Researcher: The target is a ubiquitin-like domain-containing protein from Betulaceae.

Target sequence: MAITIRRLGYPFKLKIPVVAKIVDIKIQLEKMIGLSPNKMDLTYNEEVLRDELTVLDYQITPATTLIAYHKILIWIKADPVHLCSLLVRDVTVGQVKEILRAEFGLDVENKRLQFPRGHNLIDRCYLSAYRVDEESELYLV

Starting minibinder: SSAAEKRFLIREIMRIMREGGLDREFAELMGVRPGDLEERMRSLPEEELREAFLEVRRRFRARRAQ

Predicted complex (target, then binder):
């Protein structure tokens, strides 16, 4: 079936099997937009679609439009210790802290993220506002 | 979305795009002619402009790696 993937306001059209996995869609889409599957989120109604699930699992139809988002790799440190690496969209600083708490069990209450070192980030602000980019090192203090 | 925040994003995207010689490449990605890029970006919601900002920086970095 033909589906629509919106990227930066442009509706890309893809032909996919109705039994396709989400990862299969990302592999085809990579050829068109230049994002590798592991650097891409596909969303429907703001839900991030899981690679191992299928078009049928999400009830995707030809009328459905998915949105493709770019993820960047960032590093989280508590100097000099490397705590973890994250693949994230352009989320808020507070959302990064919630990922650290929920997915990595890190104590983030009463702590702050810094980028670069010594410069506090505000929880409600987006990472892009601080020019956080691929391989940026954020410090949890 | 704030009009000031969108104007800042568009200005930065256009600056990086021109510095990197990415106008044609980015226009193809967005389905417009290079001369229509700025107008297309004004029609985008802030979330998509933040995505475009990341995309232009990714392509600029890749261009410099060549």
């Amino acid at each position: 079936m033909a589906i629509t993937i919106r990227r930066l306001g442009y509706p890309f059209k893809l032909k996919i099997p109705v039994v396709a996995k989400i990862v299969d869609i990302k592999i085809q889409l990579e050829k068109m937009i230049g994002l590798s599957p592991n650097k891409m989120d596909l969303t429907y109604n703001e839900e991030v679609l899981r690679d191992e699930l299928t078009v049928l699992d999400y009830q995707i139809t030809p009328a459905t439009t998915l949105i493709a988002y770019h993820k960047i790799l960032i590093w989280i440190k508590a100097d000099p210790v490397h705590l973890c690496s994250l693949l994230v969209r352009d989320v808020t600083v507070g959302q990064v802290k919630e990922i650290l708490r929920a997915e990595f069990g890190l104590d983030v209450e009463n702590k702050r993220l810094q980028f670069p070192r010594g410069h506090n980030l505000i929880d409600r602000c987006y990472l892009s506002a601080y020019r956080v980019d691929e391989e940026s090192e954020l410090y949890l203090v | 979305s704030s009009a000031a925040e969108k104007r800042f994003l568009i200005r930065e995207i256009m600056r990086i795009m021109r510095e990197g010689g990415l106008d044609r490449e980015f226009a193809e990605l967005m389905g417009v002619r290079p001369g229509d890029l700025e107008e297309r970006m004004r029609s985008l919601p802030e979330e998509e402009l933040r995505e475009a900002f990341l995309e232009v920086r990714r392509r600029f970095r890749a261009r410099r790696a060549q």

All structures and binding outcomes here are computed, not measured.

Compare the binder's Leu44Phe variant with the starting design: which is predicted to bind more tightly?

Modeller: The starting design. Its loop residue Leu44 rests against target Leu8, and with phenylalanine the complex cannot be placed reliably. The larger ring may not fit this arrangement.

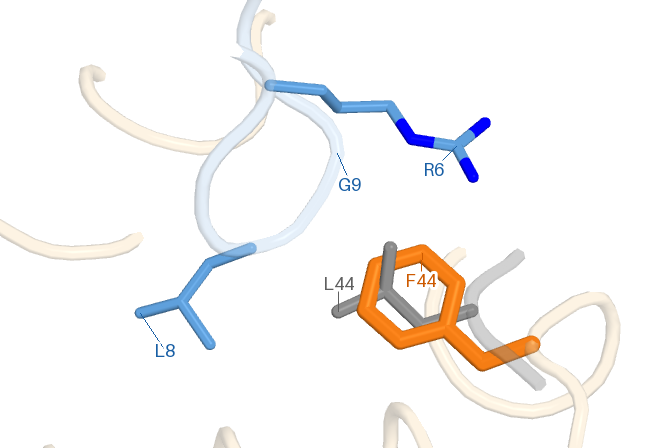
Leu44Phe near target Arg6, Leu8 and Gly9, with the old side chain gray, the new one orange and target residues blue. Throughout, dashed lines are the polar contacts of just the one model drawn; some don't hold up in repeat predictions, and the text doesn't count them.

Researcher: Do Phe8Trp, Glu47Met and Leu54Thr together strengthen or weaken the modelled complex?

Modeller: They strengthen it, making this the current lead. In helix 4, Met47 keeps glutamate's contact with target Tyr69 without its hydrogen bond, Thr54 loosens the contact with target Asp90, and Arg50 gains a hydrogen bond to target Ser128. Position 8, in helix 1, has no consistent contact either way. No single mutation can be credited.

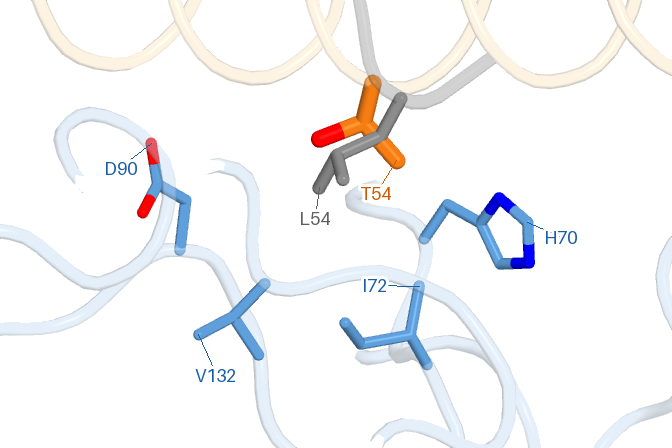
Leu54Thr near target His70, Ile72, Asp90 and Val132.

Researcher: On this background, is Leu44Phe predicted to be a better binder?

Modeller: Yes, and it carries forward. Leu44 now only grazes target Gly9, whereas phenylalanine lies against both Leu8 and Gly9. The preceding mutations may have left room for the ring.

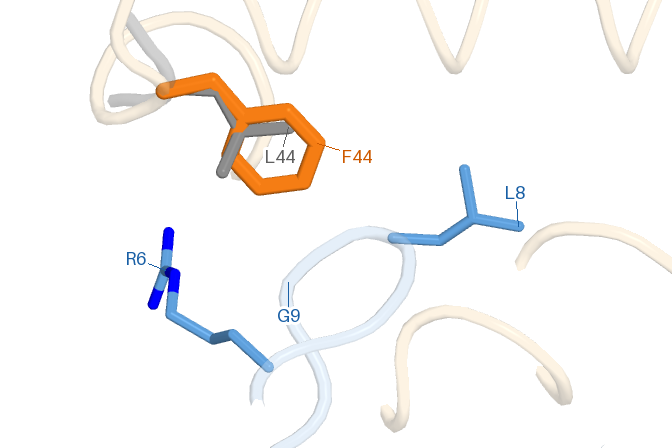
Leu44Phe beside target Arg6, Leu8 and Gly9.

Researcher: In what direction, if any, would Phe53Thr move predicted binding?

Modeller: Downward. Phe53 in helix 4 leans on target Ser128, and threonine seems too short to reach. Binder Arg50 also loses its salt bridge to target Asp90.

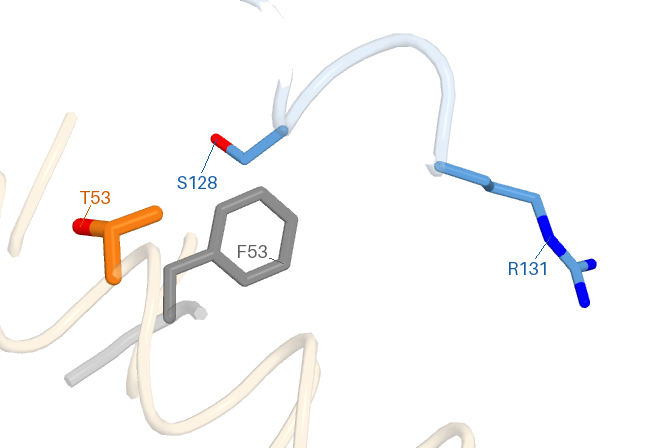
Phe53Thr near target Ser128 and Arg131.

Researcher: Would you keep Ile16Thr or drop it?

Modeller: Keep it; predicted binding improves. Neither residue at this helix 1 position holds a contact with the target, so the contacts don't explain the gain.

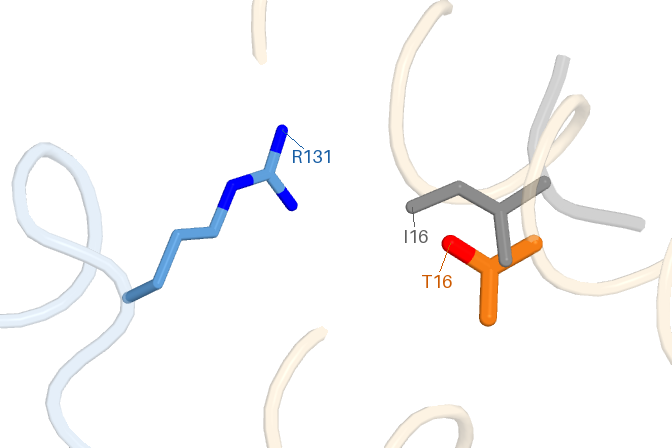
Ile16Thr with target Arg131.

Researcher: Give a verdict on Arg40Lys, Phe53Leu and Arg58Ile: tighter, looser or the same?

Modeller: Tighter in the prediction, so all three stay. Arg58 only brushed target Leu35 and His70, while isoleucine settles against His70 and Ile72, plausibly a better nonpolar fit. Lys40 in helix 3 touches target Gly9 without arginine's backbone hydrogen bond, and Leu53 retains little contact with target Ser128. Their separate effects are unknown.

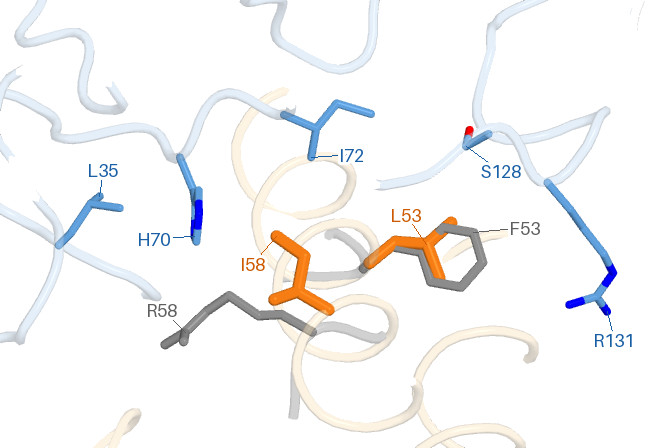
Arg58Ile and Phe53Leu near target Leu35, His70, Ile72, Ser128 and Arg131.

Researcher: Which is expected to bind more tightly, Phe60Tyr or the current lead?

Modeller: Neither; they look about equivalent, so Phe60 stays. Neither ring at this helix 4 position engages the target.

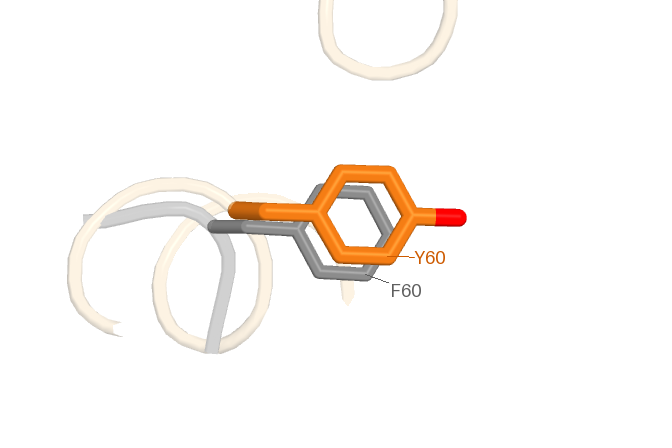
Phe60Tyr, with no target residue close enough to draw.

Researcher: Do Phe26Met, Phe44Thr and Arg50Glu strengthen or weaken the complex?

Modeller: They weaken it greatly in the prediction, leaving no dependable arrangement. Phe26 in helix 2 only skimmed target Leu8, but Phe44 covered Leu8 and Gly9. Arg50 paired with target Asp90, which glutamate could repel. Any of the three may contribute.

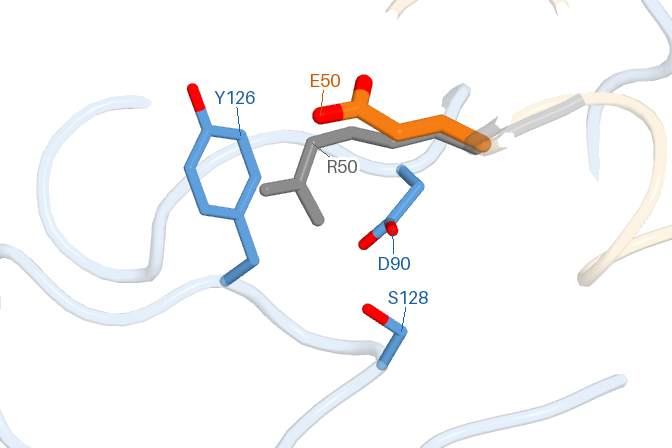
Arg50Glu laid onto the earlier design's pose, near target Asp90, Tyr126 and Ser128.

Researcher: Is the Phe44Asp, Glu48Gln and Glu55Asp variant a better binder?

Modeller: No, it is predicted to be far poorer. Asp44 loses target Leu8. In helix 4, neutral Gln48 trades a salt bridge with target Arg6 for backbone hydrogen bonds to Leu8 and Ala68. Asp55 still pairs with target Arg7 but leaves Leu8, as does binder Leu29. Uncovering that leucine may be part of the cost.

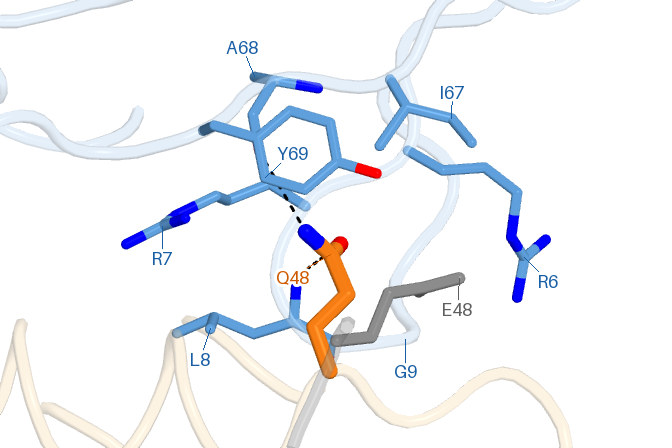
Glu48Gln among target Arg6, Arg7, Leu8, Gly9, Ile67, Ala68 and Tyr69.

Researcher: Which way would Gly31Ala move binding?

Modeller: Predicted binding stays about level, and Gly31 remains. The added methyl group in this loop turns a glancing contact with target Tyr10 into a fuller one, without evident benefit.

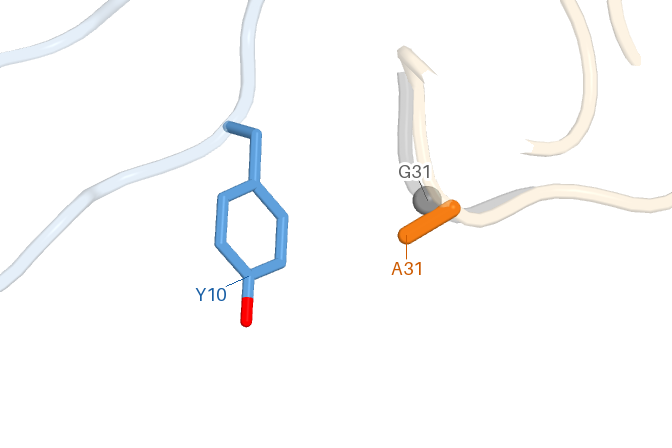
Gly31Ala beside target Tyr10.

Researcher: Keep or drop Met30Ala, Lys40Phe and Glu55Leu?

Modeller: Drop them; predicted binding suffers badly, with no trustworthy placement. Met30 in helix 2 touched target Leu8, Lys40 touched Gly9, and Glu55 bonded to Arg7 and His70. Alanine has less reach and leucine cannot make those bonds, though the blame can't be divided.

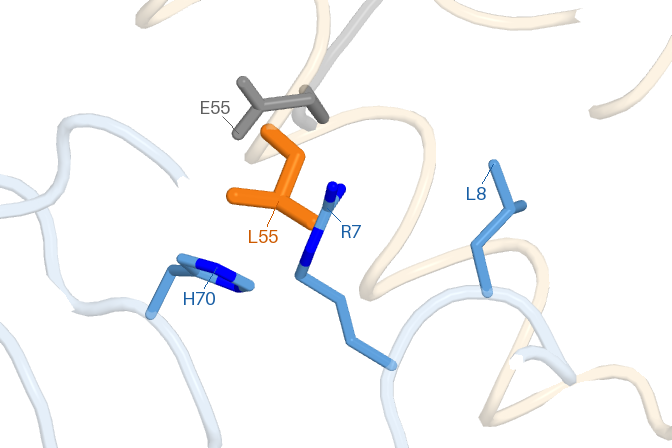
Glu55Leu near target Arg7, Leu8 and His70.

Researcher: What is the verdict on Glu12Lys?

Modeller: Much looser, by prediction. Glu12 in helix 1 forms a salt bridge with target Arg131, while lysine finds no lasting partner. Its positive charge probably suits that arginine poorly.

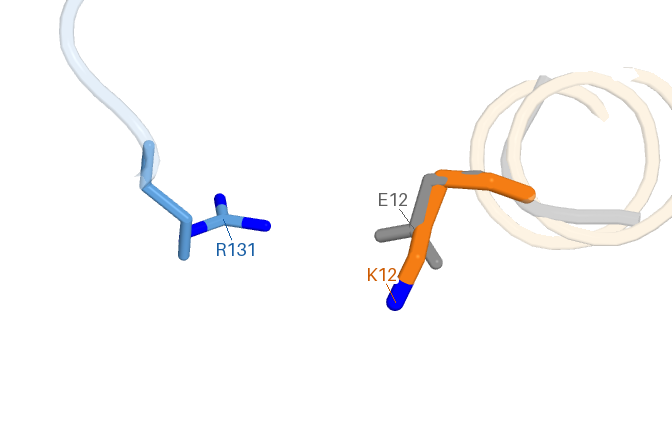
Glu12Lys with target Arg131.

Researcher: Compare Leu29Ile, Glu51Lys and Arg57Phe with the current lead: which binds more tightly?

Modeller: The current lead, by a wide predicted margin; the variant finds no reliable position. Leu29 in helix 2 touched target Leu8. In helix 4, Glu51 paired with target Arg7, and Arg57 hydrogen-bonded to the target's Ser128 backbone. Lysine could repel Arg7 and phenylalanine cannot make that bond, but neither effect is isolated.

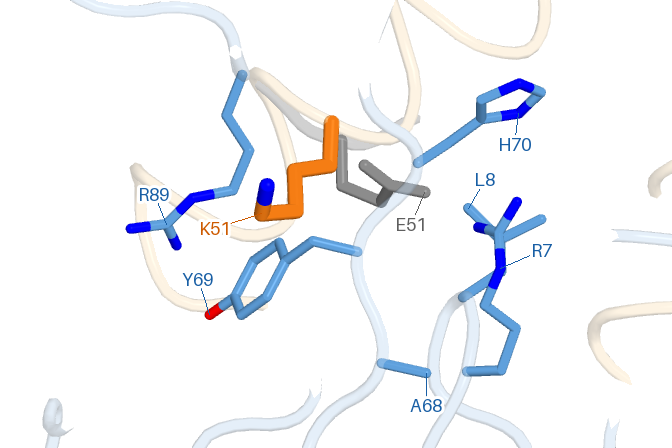
Glu51Lys laid onto the earlier design's pose, near target Arg7, Leu8, Ala68, Tyr69, His70 and Arg89.

Researcher: Does Glu48Tyr strengthen or weaken the complex?

Modeller: It sharply weakens the modelled complex, whose arrangement becomes uncertain. Glu48 pairs with target Arg6 and rests against Ile67. Tyrosine removes the charge and adds bulk, and either could matter.

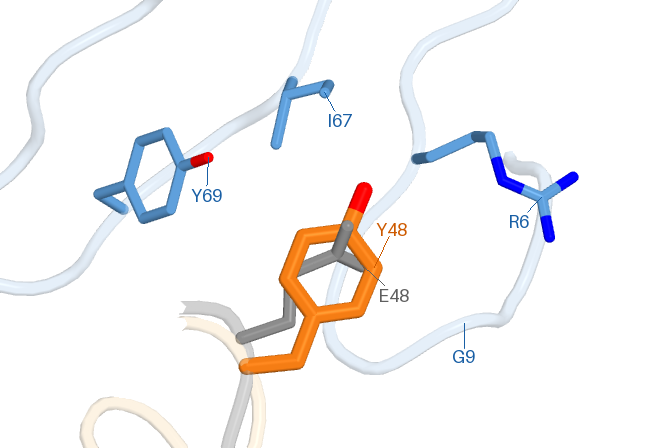
Glu48Tyr near target Arg6, Gly9, Ile67 and Tyr69.

Researcher: Do Glu12Asn, Glu51His and Glu55Gln make a better binder?

Modeller: No, a far poorer one in the prediction, with no convincing docked structure. Glu12 paired with target Arg131, and both other glutamates with Arg7. Removing these acids together probably leaves the basic surface poorly matched.

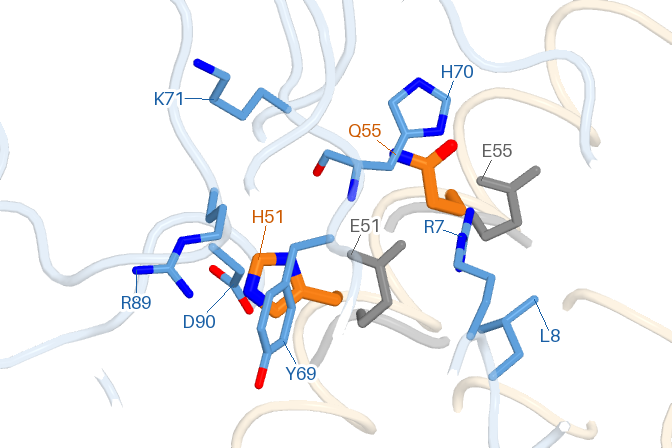
Glu51His and Glu55Gln laid onto the earlier design's pose, near target Arg7, Tyr69, His70 and Arg89.

Researcher: In what direction would Glu55Asp alone move predicted binding?

Modeller: Steeply downward. Aspartate keeps the contacts with target Arg7 and Leu8 but loses the hydrogen bond to His70. Binder Met30 also leaves target Leu8, and Glu48 leaves Ile67. The charge is unchanged, so the shorter side chain may be shifting the interface.

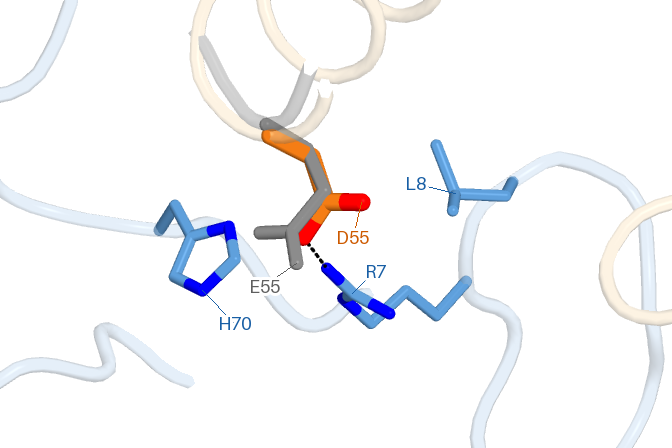
Glu55Asp near target Arg7, Leu8 and His70.

Researcher: Would you keep or drop Ile13Thr, Leu29Ile and Glu51Ala?

Modeller: Keep them; predicted binding improves. Ala51 gives up glutamate's bonds to target Arg7 and His70 but still touches Tyr69. Ile29 reaches target Arg7 as well as Leu8, and binder Phe26 closes onto Leu8. Position 13 in helix 1 has no regular contact before or after. Closer packing may offset the lost bonds, including Glu55's to target His70, but the gain belongs to the set.

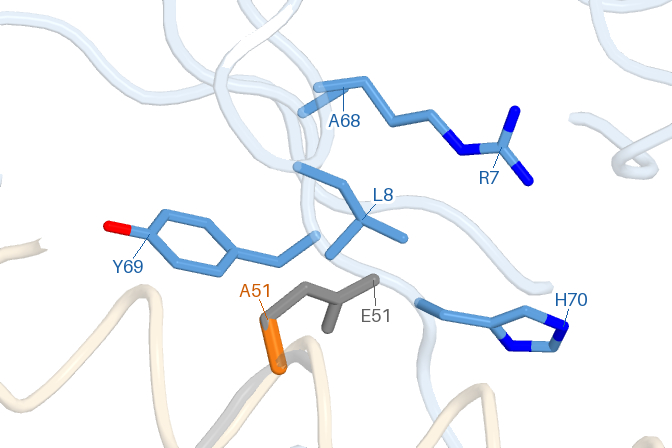
Glu51Ala near target Arg7, Leu8, Ala68, Tyr69 and His70.

Researcher: Your verdict on Ala51Val?

Modeller: Far looser, as modelled. Valine still touches target Tyr69, but binder Ile29 loses target Arg7, and Lys40 loses its packing against Gly9. The branched side chain may prop the surfaces apart.

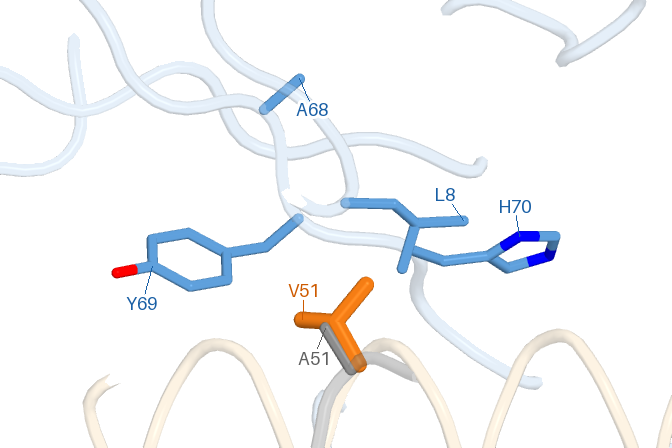
Ala51Val near target Leu8, Ala68, Tyr69 and His70.

Researcher: Which binds more tightly, the current lead or the Arg50Glu, Glu55Gln and Arg57Lys variant?

Modeller: The current lead is predicted to be much tighter, and the variant cannot be positioned with confidence. The mutations reverse the charge facing target Asp90, neutralize the partner of target Arg7, and shorten the side chain bonded to target Ser128. Their individual costs are unresolved.

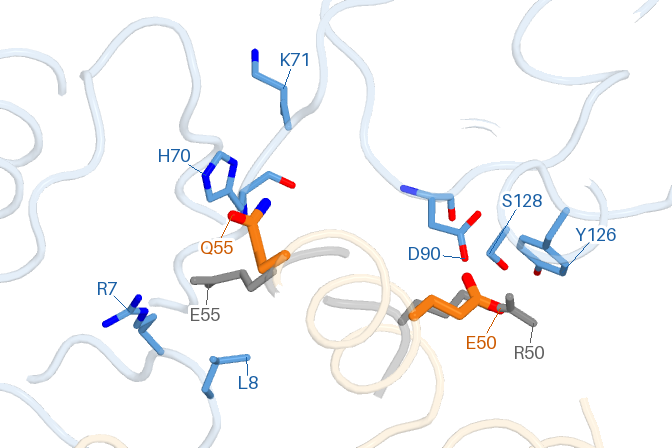
Arg50Glu and Glu55Gln laid onto the earlier design's pose, near target Arg7, His70, Asp90, Tyr126 and Ser128.

Researcher: Which design is best overall?

Modeller: The one that added Ile13Thr, Leu29Ile and Glu51Ala. It also carries Phe8Trp, Ile16Thr, Arg40Lys, Leu44Phe, Glu47Met, Phe53Leu, Leu54Thr and Arg58Ile. It is predicted to bind far better than the start, with a confidently modelled interface.

Final sequence: SSAAEKRWLIRETMRTMREGGLDREFAEIMGVRPGDLEEKMRSFPEMELRAALTEVRIRFRARRAQ

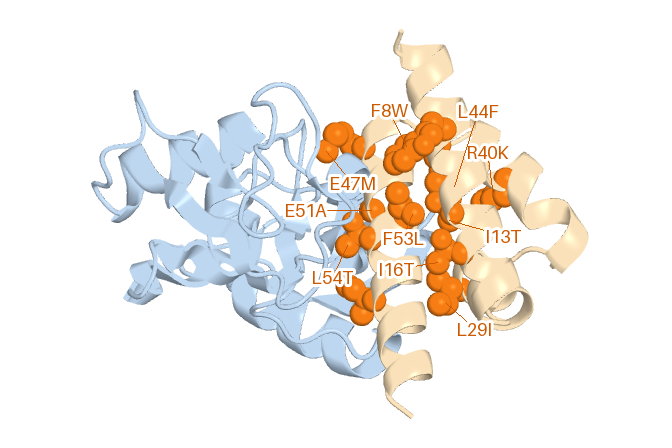
The final complex, with the target pale blue, the binder pale orange and side chains that differ from the start as orange spheres.

Researcher: What does this target want from a binder?

Modeller: The predictions favor nonpolar cover around target Leu8, supplied by binder Phe26, Ile29, Met30 and Phe44, although Phe44 helps only after other changes. Binder Met47 and Ala51 meet target Tyr69, and Ile58 meets His70 and Ile72.

They also favor matched charges: binder Glu12, Glu48 and Glu55 opposite target Arg131, Arg6 and Arg7, and binder Arg50 opposite target Asp90. Single mutations support the three glutamates, while Arg50 changes only in combinations.

Size matters too, with glutamate preferred to aspartate at binder position 55, alanine to valine at 51, and phenylalanine to threonine at 53, where leucine is accepted within a set. The predictions argue against lysine at 12, tyrosine at 48, and combinations that uncover target Leu8 or strip several salt bridges at once.